# Mutating a minibinder against a Methanofollis YkgJ family protein

We start with a helical, 79-residue minibinder resting its second and fourth helices against the target, a YkgJ family cysteine cluster protein from Methanofollis. Every structure and every effect on binding here comes from computation, not experiment.

The target sequence: MREEPFSCTLCGRCCMGSGRYIAVLKQTGPREYRCRETITRREFTARVEDRHLSLFARPSVQWTHPAACPFLRQDGVTYLCTIRASRPPFCREYRCVRMRVEKGAAAVGELRGKTGLKTKDAALLALWEGRIAHLDLQDREGRAEAARILEGAGYDPVWYVEAEDLTGTAPPS

The starting binder: DLKALVNSPDFKKLRKLSQRFDVDNEDDRKEFDRLVKKLVKDYPDSPFKERGELKKELSPEEAYEELINYIDILYDAYN

In silico complex, binder last:
């Protein structure tokens, strides 16, 4: 099963709605904010990275997209998380692009979030709906089965993983 | 409420369309807009807004991507 490190494509899709889940409680420093992830009620400290300070000073994406994350900024055609290194667990665990599907050298589809295949390839869509959509792709065995089905039909899936997922630890007991 | 919206036939149709949506295809745009308009009417407290209610600086591509993002987030939250 082909795996690659997850890298945000800077499209801003998931961050456009994440303002519903991140509340800024107060500013605690020049580039530091106390926040709460509202589903779990856990608090975290968001720190705007030095490289993004000039961008952060510009008008917030919330001005045009009220549900957007308060730390999201637009830079041309891309959207940047200005607190990337201090993201809460929710943001670190969510992968807006979980997999891409290739055919030959061309990317023909991608999996967004848990179940959201996006593709203009009609054969891929039909295969997915018929044989893959019911699999639990958050489980490694489910992903392996999906990969076998895709490879058998001539598609090449590439899964995005976090490097930390490879260090998974059981307690030493 | 949002659970009723996510389970509605119109939302399911909209999500299925979102999987293969082609912004350059006029029939896809018409059907997407029709379903969003109906969902906004049937669920006025929902996070959906019609494309015309989004800020007008958005290109059509950007407006559809914002709405598709809402669809994905809502579906994942309840599934």
């Amino acid at each position: 099963m082909r795996e690659e490190p997850f890298s945000c494509t800077l499209c801003g899709r998931c961050c456009m709605g994440s303002g519903r889940y991140i509340a800024v409680l107060k500013q605690t420093g020049p580039r530091e904010y106390r926040c709460r992830e509202t589903i779990t009620r856990r608090e975290f400290t968001a720190r705007v990275e030095d490289r993004h300070l000039s961008l952060f000073a510009r008008p917030s994406v919330q001005w045009t997209h009220p549900a957007a994350c308060p730390f999201l900024r637009q830079d041309g055609v891309t959207y940047l998380c200005t607190i990337r290194a201090s993201r809460p667990p929710f943001c670190r665990e969510y992968r807006c692009v979980r997999m891409r599907v290739e055919k030959g050298a061309a990317a023909v589809g991608e999996l967004r979030g848990k179940t959201g295949l996006k593709t203009k390839d009609a054969a891929l869509l039909a295969l997915w709906e018929g044989r893959i959509a019911h699999l639990d792709l958050q489980d490694r065995e489910g992903r392996a089965e999906a990969a076998r089905i895709l490879e058998g039909a001539g598609y090449d899936p590439v899964w995005y993983v976090e490097a930390e997922d490879l260090t998974g630890t059981a307690p030493p007991s | 409420d949002l659970k009723a919206l996510v389970n509605s036939p119109d939302f399911k149709k909209l999500r299925k369309l979102s999987q293969r949506f082609d912004v350059d295809n006029e029939d896809d745009r018409k059907e997407f807009d029709r379903l969003v308009k109906k969902l906004v009417k049937d669920y006025p407290d929902s996070p959906f807004k019609e494309r015309g209610e989004l800020k007008k600086e958005l290109s059509p591509e950007e407006a559809y991507e914002e709405l598709i993002n809402y669809i994905d987030i809502l579906y994942d939250a309840y599934n």

In the binder's helix 2, Arg15, Ser18 and Gln19 hydrogen-bond to target Thr115, Lys118 and Thr119. In helix 4, Glu65 and Asp72 form salt bridges with target Arg112 and Lys118, while Ile73 leans on target Tyr21. Each trial mutates the running best, initially this binder.

1. We begin with Lys16Asn+Tyr70Leu. Lys16, in helix 2, grazes target Glu129, and Tyr70, in helix 4, lies against target Gly17 and Arg20. In the model, the variant looks like a worse binder than the running best. Leu70 meets target Tyr21 instead, and Asn16 has no lasting partner. Losing either the aromatic ring or the lysine's charge could be responsible.

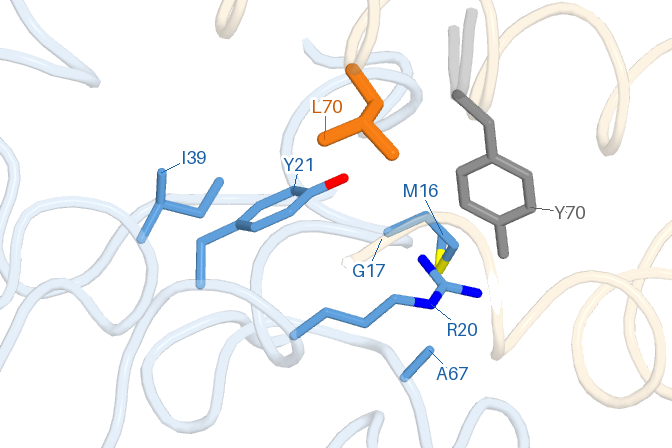
Tyr70Leu, with the old side chain gray, the new one orange and target residues, including Gly17, Arg20 and Tyr21, blue. Here and below, any dashes link polar atoms that lie close in one sampled model; some don't hold up in repeat predictions, and the text doesn't count them.

2. Tyr70Ala+Ile71Thr takes the same ring away from target Gly17 and Arg20 and changes a neighbor with no regular target contact. The pair boosts predicted affinity and becomes the running best. The binder resettles, with Ala70 against target Ile39 and binder Leu2 against target Thr40. A small side chain may permit this seating, though Thr71, still without a partner, could contribute indirectly.

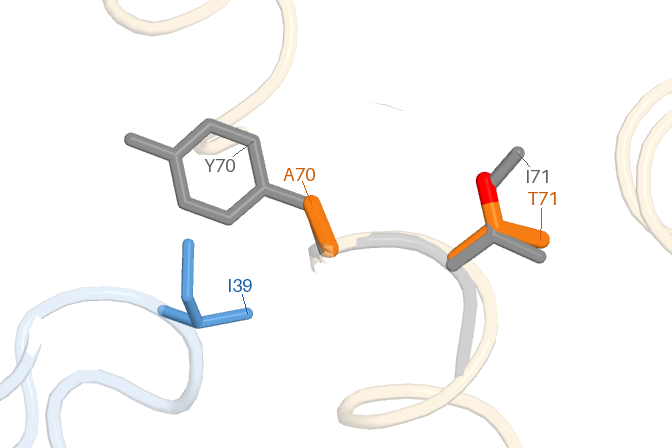
Tyr70Ala+Ile71Thr beside target Ile39, with the old binder overlaid on the new pose.

3. Next is Leu74Trp+Asn79Glu. Leu74, in helix 4, rests on target Ile39, and the terminal Asn79 brushes target Lys114. The variant is predicted to perform worse than the running best. Trp74 reaches target Tyr21 as well as Ile39, but the binder moves and helix 2 loses hydrogen bonds. The bulky indole may gain local contact at the expense of overall fit.

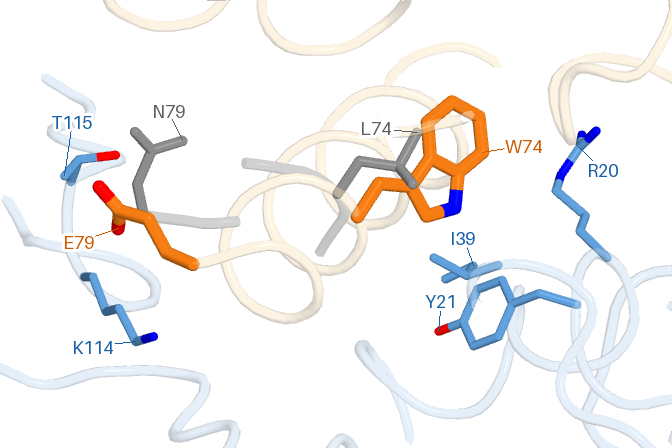
Leu74Trp+Asn79Glu with target Tyr21, Ile39, Lys114 and Thr115.

4. Arg20Tyr+Ala70Met changes a helix 2 residue lying on target Leu125 and the alanine against target Ile39. In this model, it appears to leave the binder worse at binding. Tyr20 keeps the Leu125 contact, while Met70 trades Ile39 for target Arg20 in an altered pose. Perhaps the longer side chain disturbs the seating that alanine allows.

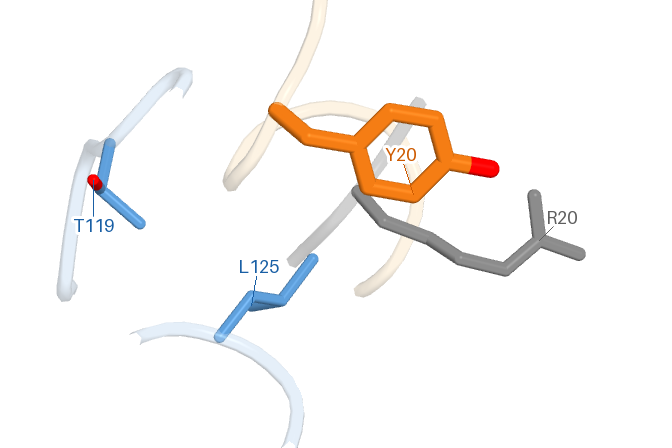
Binder Arg20Tyr near target Thr119 and Leu125.

5. Asp45Gln+Glu66Ala removes two acids. Loop residue Asp45 hydrogen-bonds through its backbone to target Arg41, while Glu66, in helix 4, forms a salt bridge with target Arg20 and a hydrogen bond with target Tyr21. According to the prediction, the binder becomes worse at holding the target. Neither replacement keeps a partner, and binder Lys49 ends up near target Arg20. Swapping an attraction for a repulsion plausibly hurts.

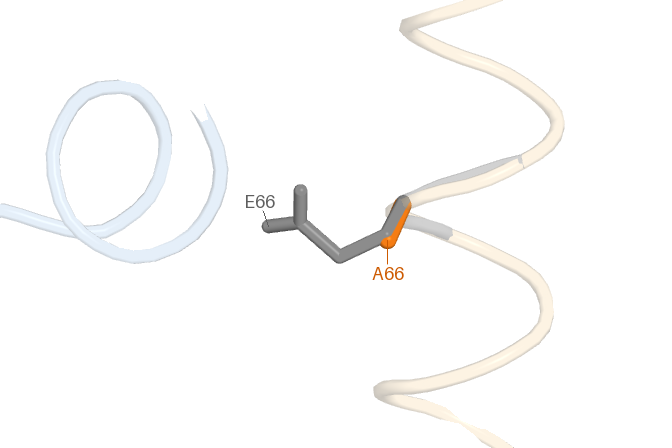
Glu66Ala, with the old binder overlaid on the new pose.

6. In Glu50Asp+Asn69Arg, loop residue Glu50 has no settled target contact, while Asn69, in helix 4, hydrogen-bonds to target Arg13 and Tyr21. This binder is expected to stick less well than the running best. Arg69 finds the backbone of target Cys14, but helix 2 loses hydrogen bonds to target Thr115 and Lys118. Accommodating the long arginine may pull the binder out of register.

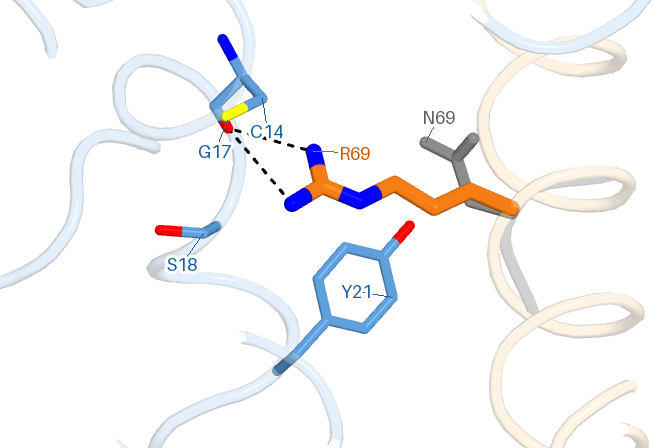
Asn69Arg among target Cys14, Gly17, Ser18 and Tyr21.

7. Now consider Glu65Gln+Asn79Arg. Glu65 bridges target Arg13 and Arg112, and Asn79 skims target Lys114. The modelled variant looks like a far worse binder than the running best. Neither new residue engages the target, and the binder repositions. Glutamine has glutamate's shape without its charge, so the lost salt bridges are a likely cause, though the added arginine may also matter.

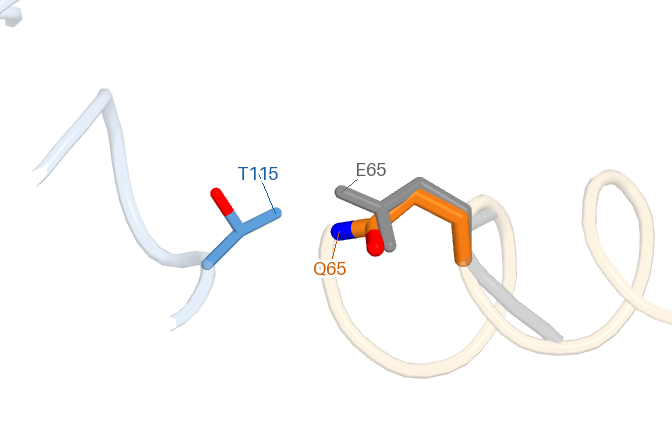
Glu65Gln with target Thr115.

8. Asp45Arg+Asn69Phe replaces the loop residue bonded to target Arg41 and the asparagine bonded to target Arg13 and Tyr21. The pair severely compromises predicted affinity. The binder cannot be placed reliably, so we have no new contacts to interpret. Charge repulsion near target Arg41 and phenylalanine's inability to replace the amide's hydrogen bonds are both possibilities.

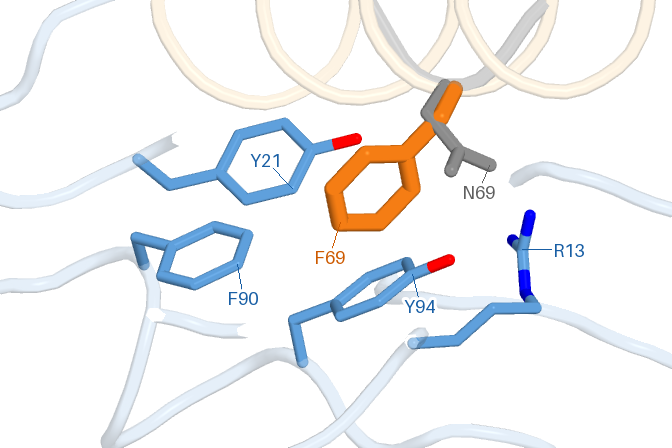
Asn69Phe overlaid on the earlier pose, near target Arg13, Tyr21, Phe90 and Tyr94.

9. With Phe21Leu+Ile73Gly, we change a loop residue that grazes target Lys120 and an isoleucine nestled among target Tyr21, Ile39 and Phe90. The variant is computed to perform far worse than the running best. No dependable pose emerges. Glycine probably leaves that hydrophobic patch uncovered and may loosen helix 4, although its effect is not isolated.

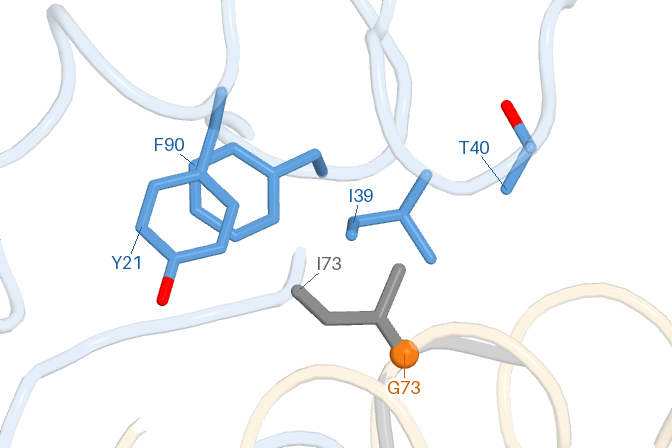
Ile73Gly overlaid on the earlier pose, near target Tyr21, Ile39 and Phe90.

10. Asp22Ser+Leu74Val alters a loop aspartate paired with target Lys120 and the leucine on target Ile39. In this model, the binder appears worse at binding the target. It sits differently, and both new side chains only brush those partners. Serine cannot form the salt bridge, and valine may be too short to cover Ile39.

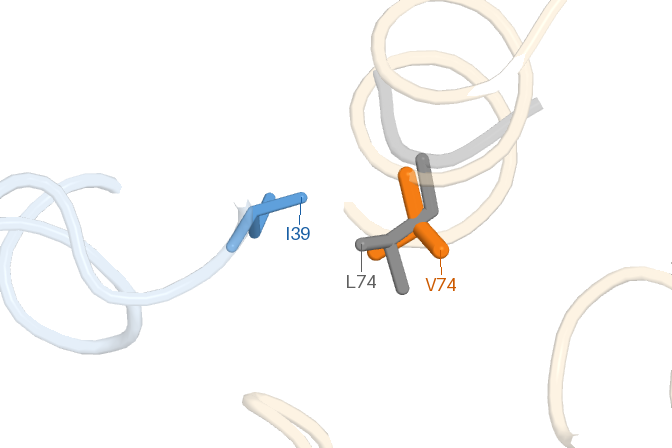
Leu74Val beside target Ile39.

11. Asp22Thr+Glu65Lys changes the acid paired with target Lys120 and the one paired with target Arg13 and Arg112. According to the prediction, this makes the binder far worse at holding the target. Its placement is too uncertain to show contacts, but a lysine facing those arginines would probably be repelled, consistent with trial 7.

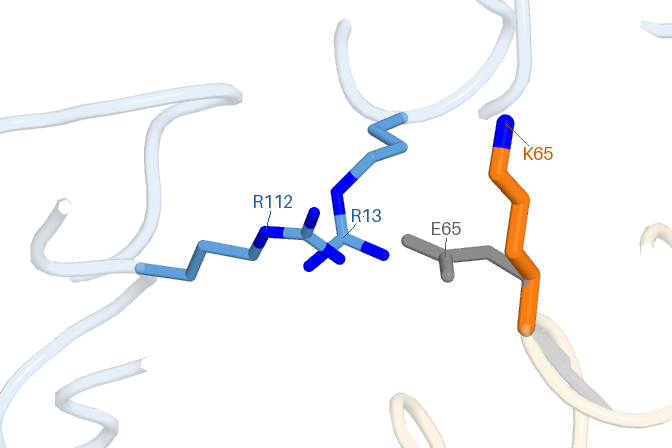
Glu65Lys overlaid on the earlier pose, near target Arg13 and Arg112.

12. Arg20Asp+Arg51Val replaces two binder arginines. Arg20 rests on target Leu125, while loop residue Arg51 lies across target Arg20, Tyr21 and Ile39, hydrogen-bonding to the target's Thr38 and Arg20 backbone. This binder is predicted to stick less well than the running best. As it moves, Val51 keeps only a glancing contact with Ile39, and Asp20 leaves Leu125. Both replacements probably lack the reach of arginine.

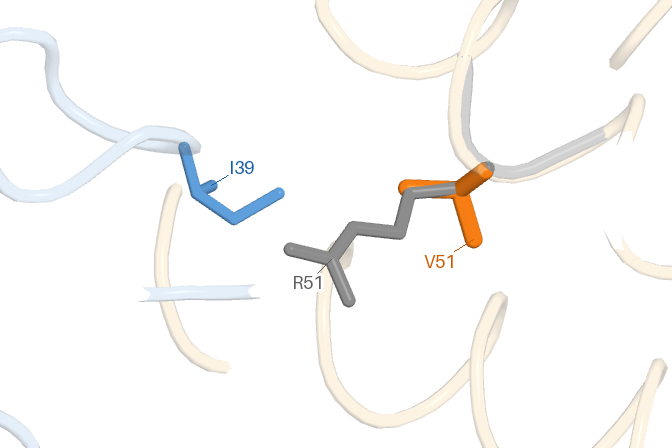
Arg51Val beside target Ile39.

13. Asp22Glu+Val40Ile lengthens the acid paired with target Lys120 and a helix 3 residue with no persistent target contact. The variant looks like a better binder in the model and becomes the running best. Glu22 still touches Lys120 but without the salt bridge, and Ile40 finds no partner. The contacts do not explain this gain.

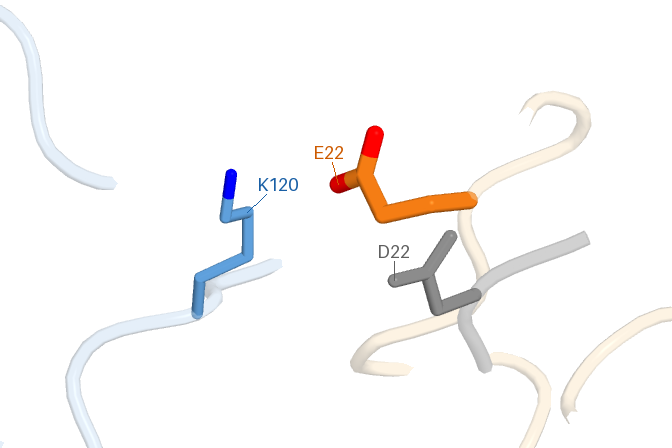
Asp22Glu beside target Lys120.

14. Glu22Asp+Glu66Val restores aspartate beside target Lys120 and replaces the glutamate bonded to target Arg20 and Tyr21. The pair sharply compromises computed affinity. Asp22 regains its salt bridge, but Val66, though still against Tyr21, cannot pair with Arg20, and binder Arg51 loses hydrogen bonds. Together with trial 5, this suggests that Glu66 helps organize this patch.

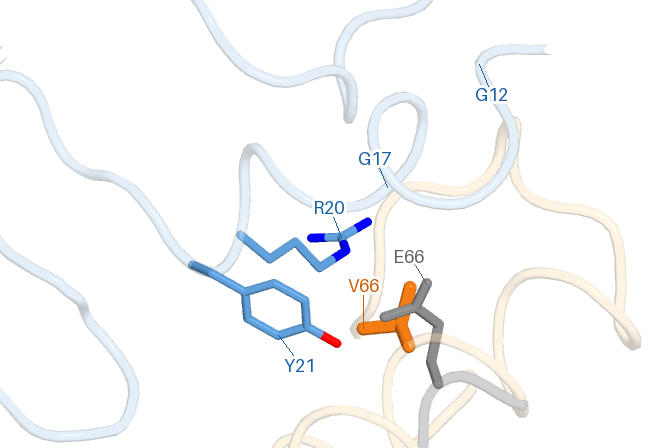
Glu66Val near target Gly17, Arg20 and Tyr21.

15. Arg51Met+Glu57Asp changes the arginine spanning target Arg20, Tyr21, Thr38 and Ile39, plus a loop residue without a target partner. The variant is predicted to perform far worse than the running best. Met51 keeps the contacts with Tyr21 and Ile39 but none of the hydrogen bonds, suggesting that arginine's polar tip matters as well as its length.

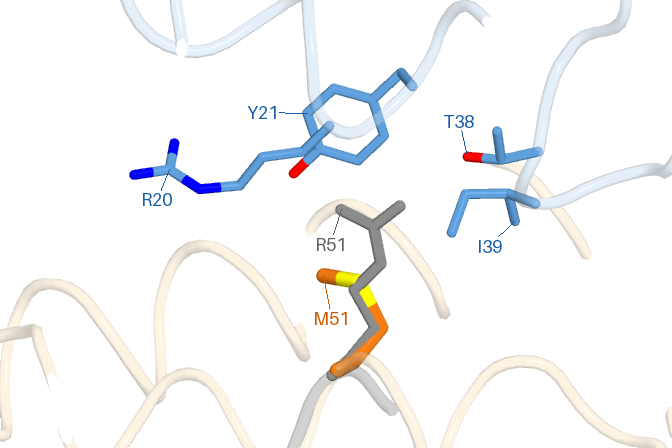
Arg51Met among target Arg20, Tyr21, Thr38 and Ile39.

16. Arg51Met+Ala63Gly removes the same arginine from that patch, along with a helix 4 alanine that does not engage the target. In this model, the binder appears worse at binding. Met51 now contacts only target Ile39. The repeated loss points toward Arg51, while its smaller size here suggests that the accompanying mutations matter too.

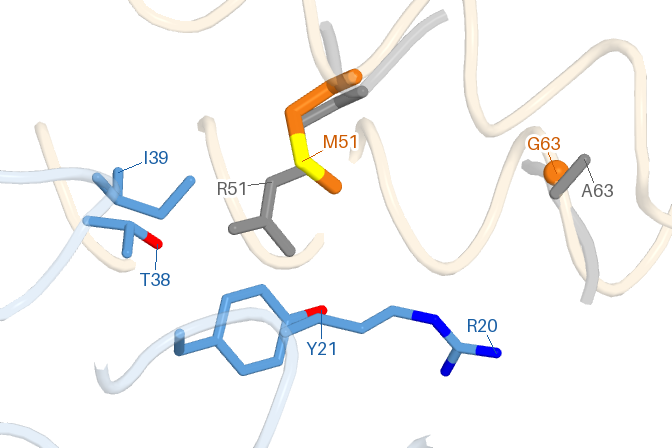
Arg51Met+Ala63Gly with target Arg20, Tyr21, Thr38 and Ile39.

17. In Gln19Met+Glu22Asp, Gln19 touches target Leu125 and hydrogen-bonds to target Glu129 and, backbone to backbone, Thr119. Glu22 lies against target Lys120. According to the prediction, the pair makes the binder better at holding the target, and it is kept. Met19 retains the backbone bond and covers target Leu117 and Leu125, Asp22 recovers its salt bridge, and the binder resettles with its Leu2 backbone bonded to target Ile39. Methionine plausibly suits those leucines, but either mutation could contribute.

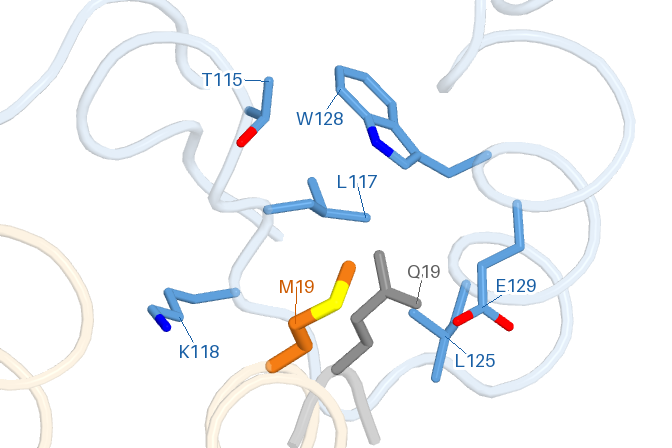
Gln19Met near target Leu117, Leu125, Trp128 and Glu129.

The overall best comes from trial 17 and is predicted to bind far better than the start, with a confidently modelled interface. It carries Gln19Met+Val40Ile+Tyr70Ala+Ile71Thr, with position 22 back at aspartate.

Its sequence: DLKALVNSPDFKKLRKLSMRFDVDNEDDRKEFDRLVKKLIKDYPDSPFKERGELKKELSPEEAYEELINATDILYDAYN

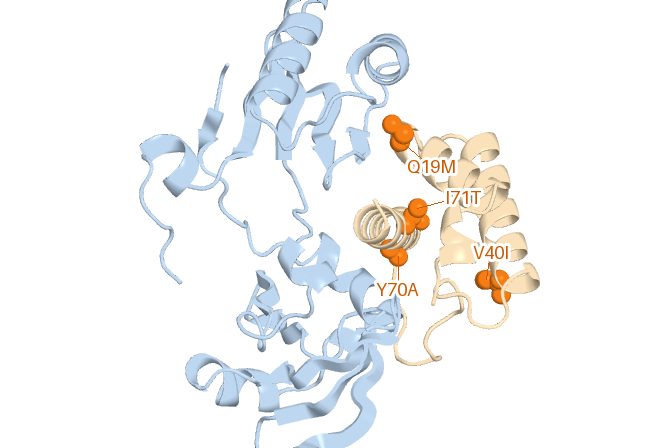
The final complex, with the target pale blue, the binder pale orange and side chains that differ from the start as orange spheres.

So what does this target want? Because mutations come in pairs, single-position lessons are inferences. The predictions favor acids facing its basic residues: binder Glu65 against target Arg13 and Arg112, Glu66 against target Arg20, and aspartate or glutamate at 22 beside target Lys120. Binder Asp72 and Asp76 also form salt bridges, though neither is tested.

Around target Tyr21 and Ile39, they favor the binder's hydrophobic Ile73 and Leu74 with a small alanine at 70. Polar Asn69 and the long, hydrogen-bonding Arg51 look worth keeping, and methionine at 19 appears to suit target Leu117 and Leu125. They disfavor removing the negative charge at binder positions 65 or 66, adding bulk at 69 or 70, resizing Leu74, putting glycine at 73, or making position 51 nonpolar.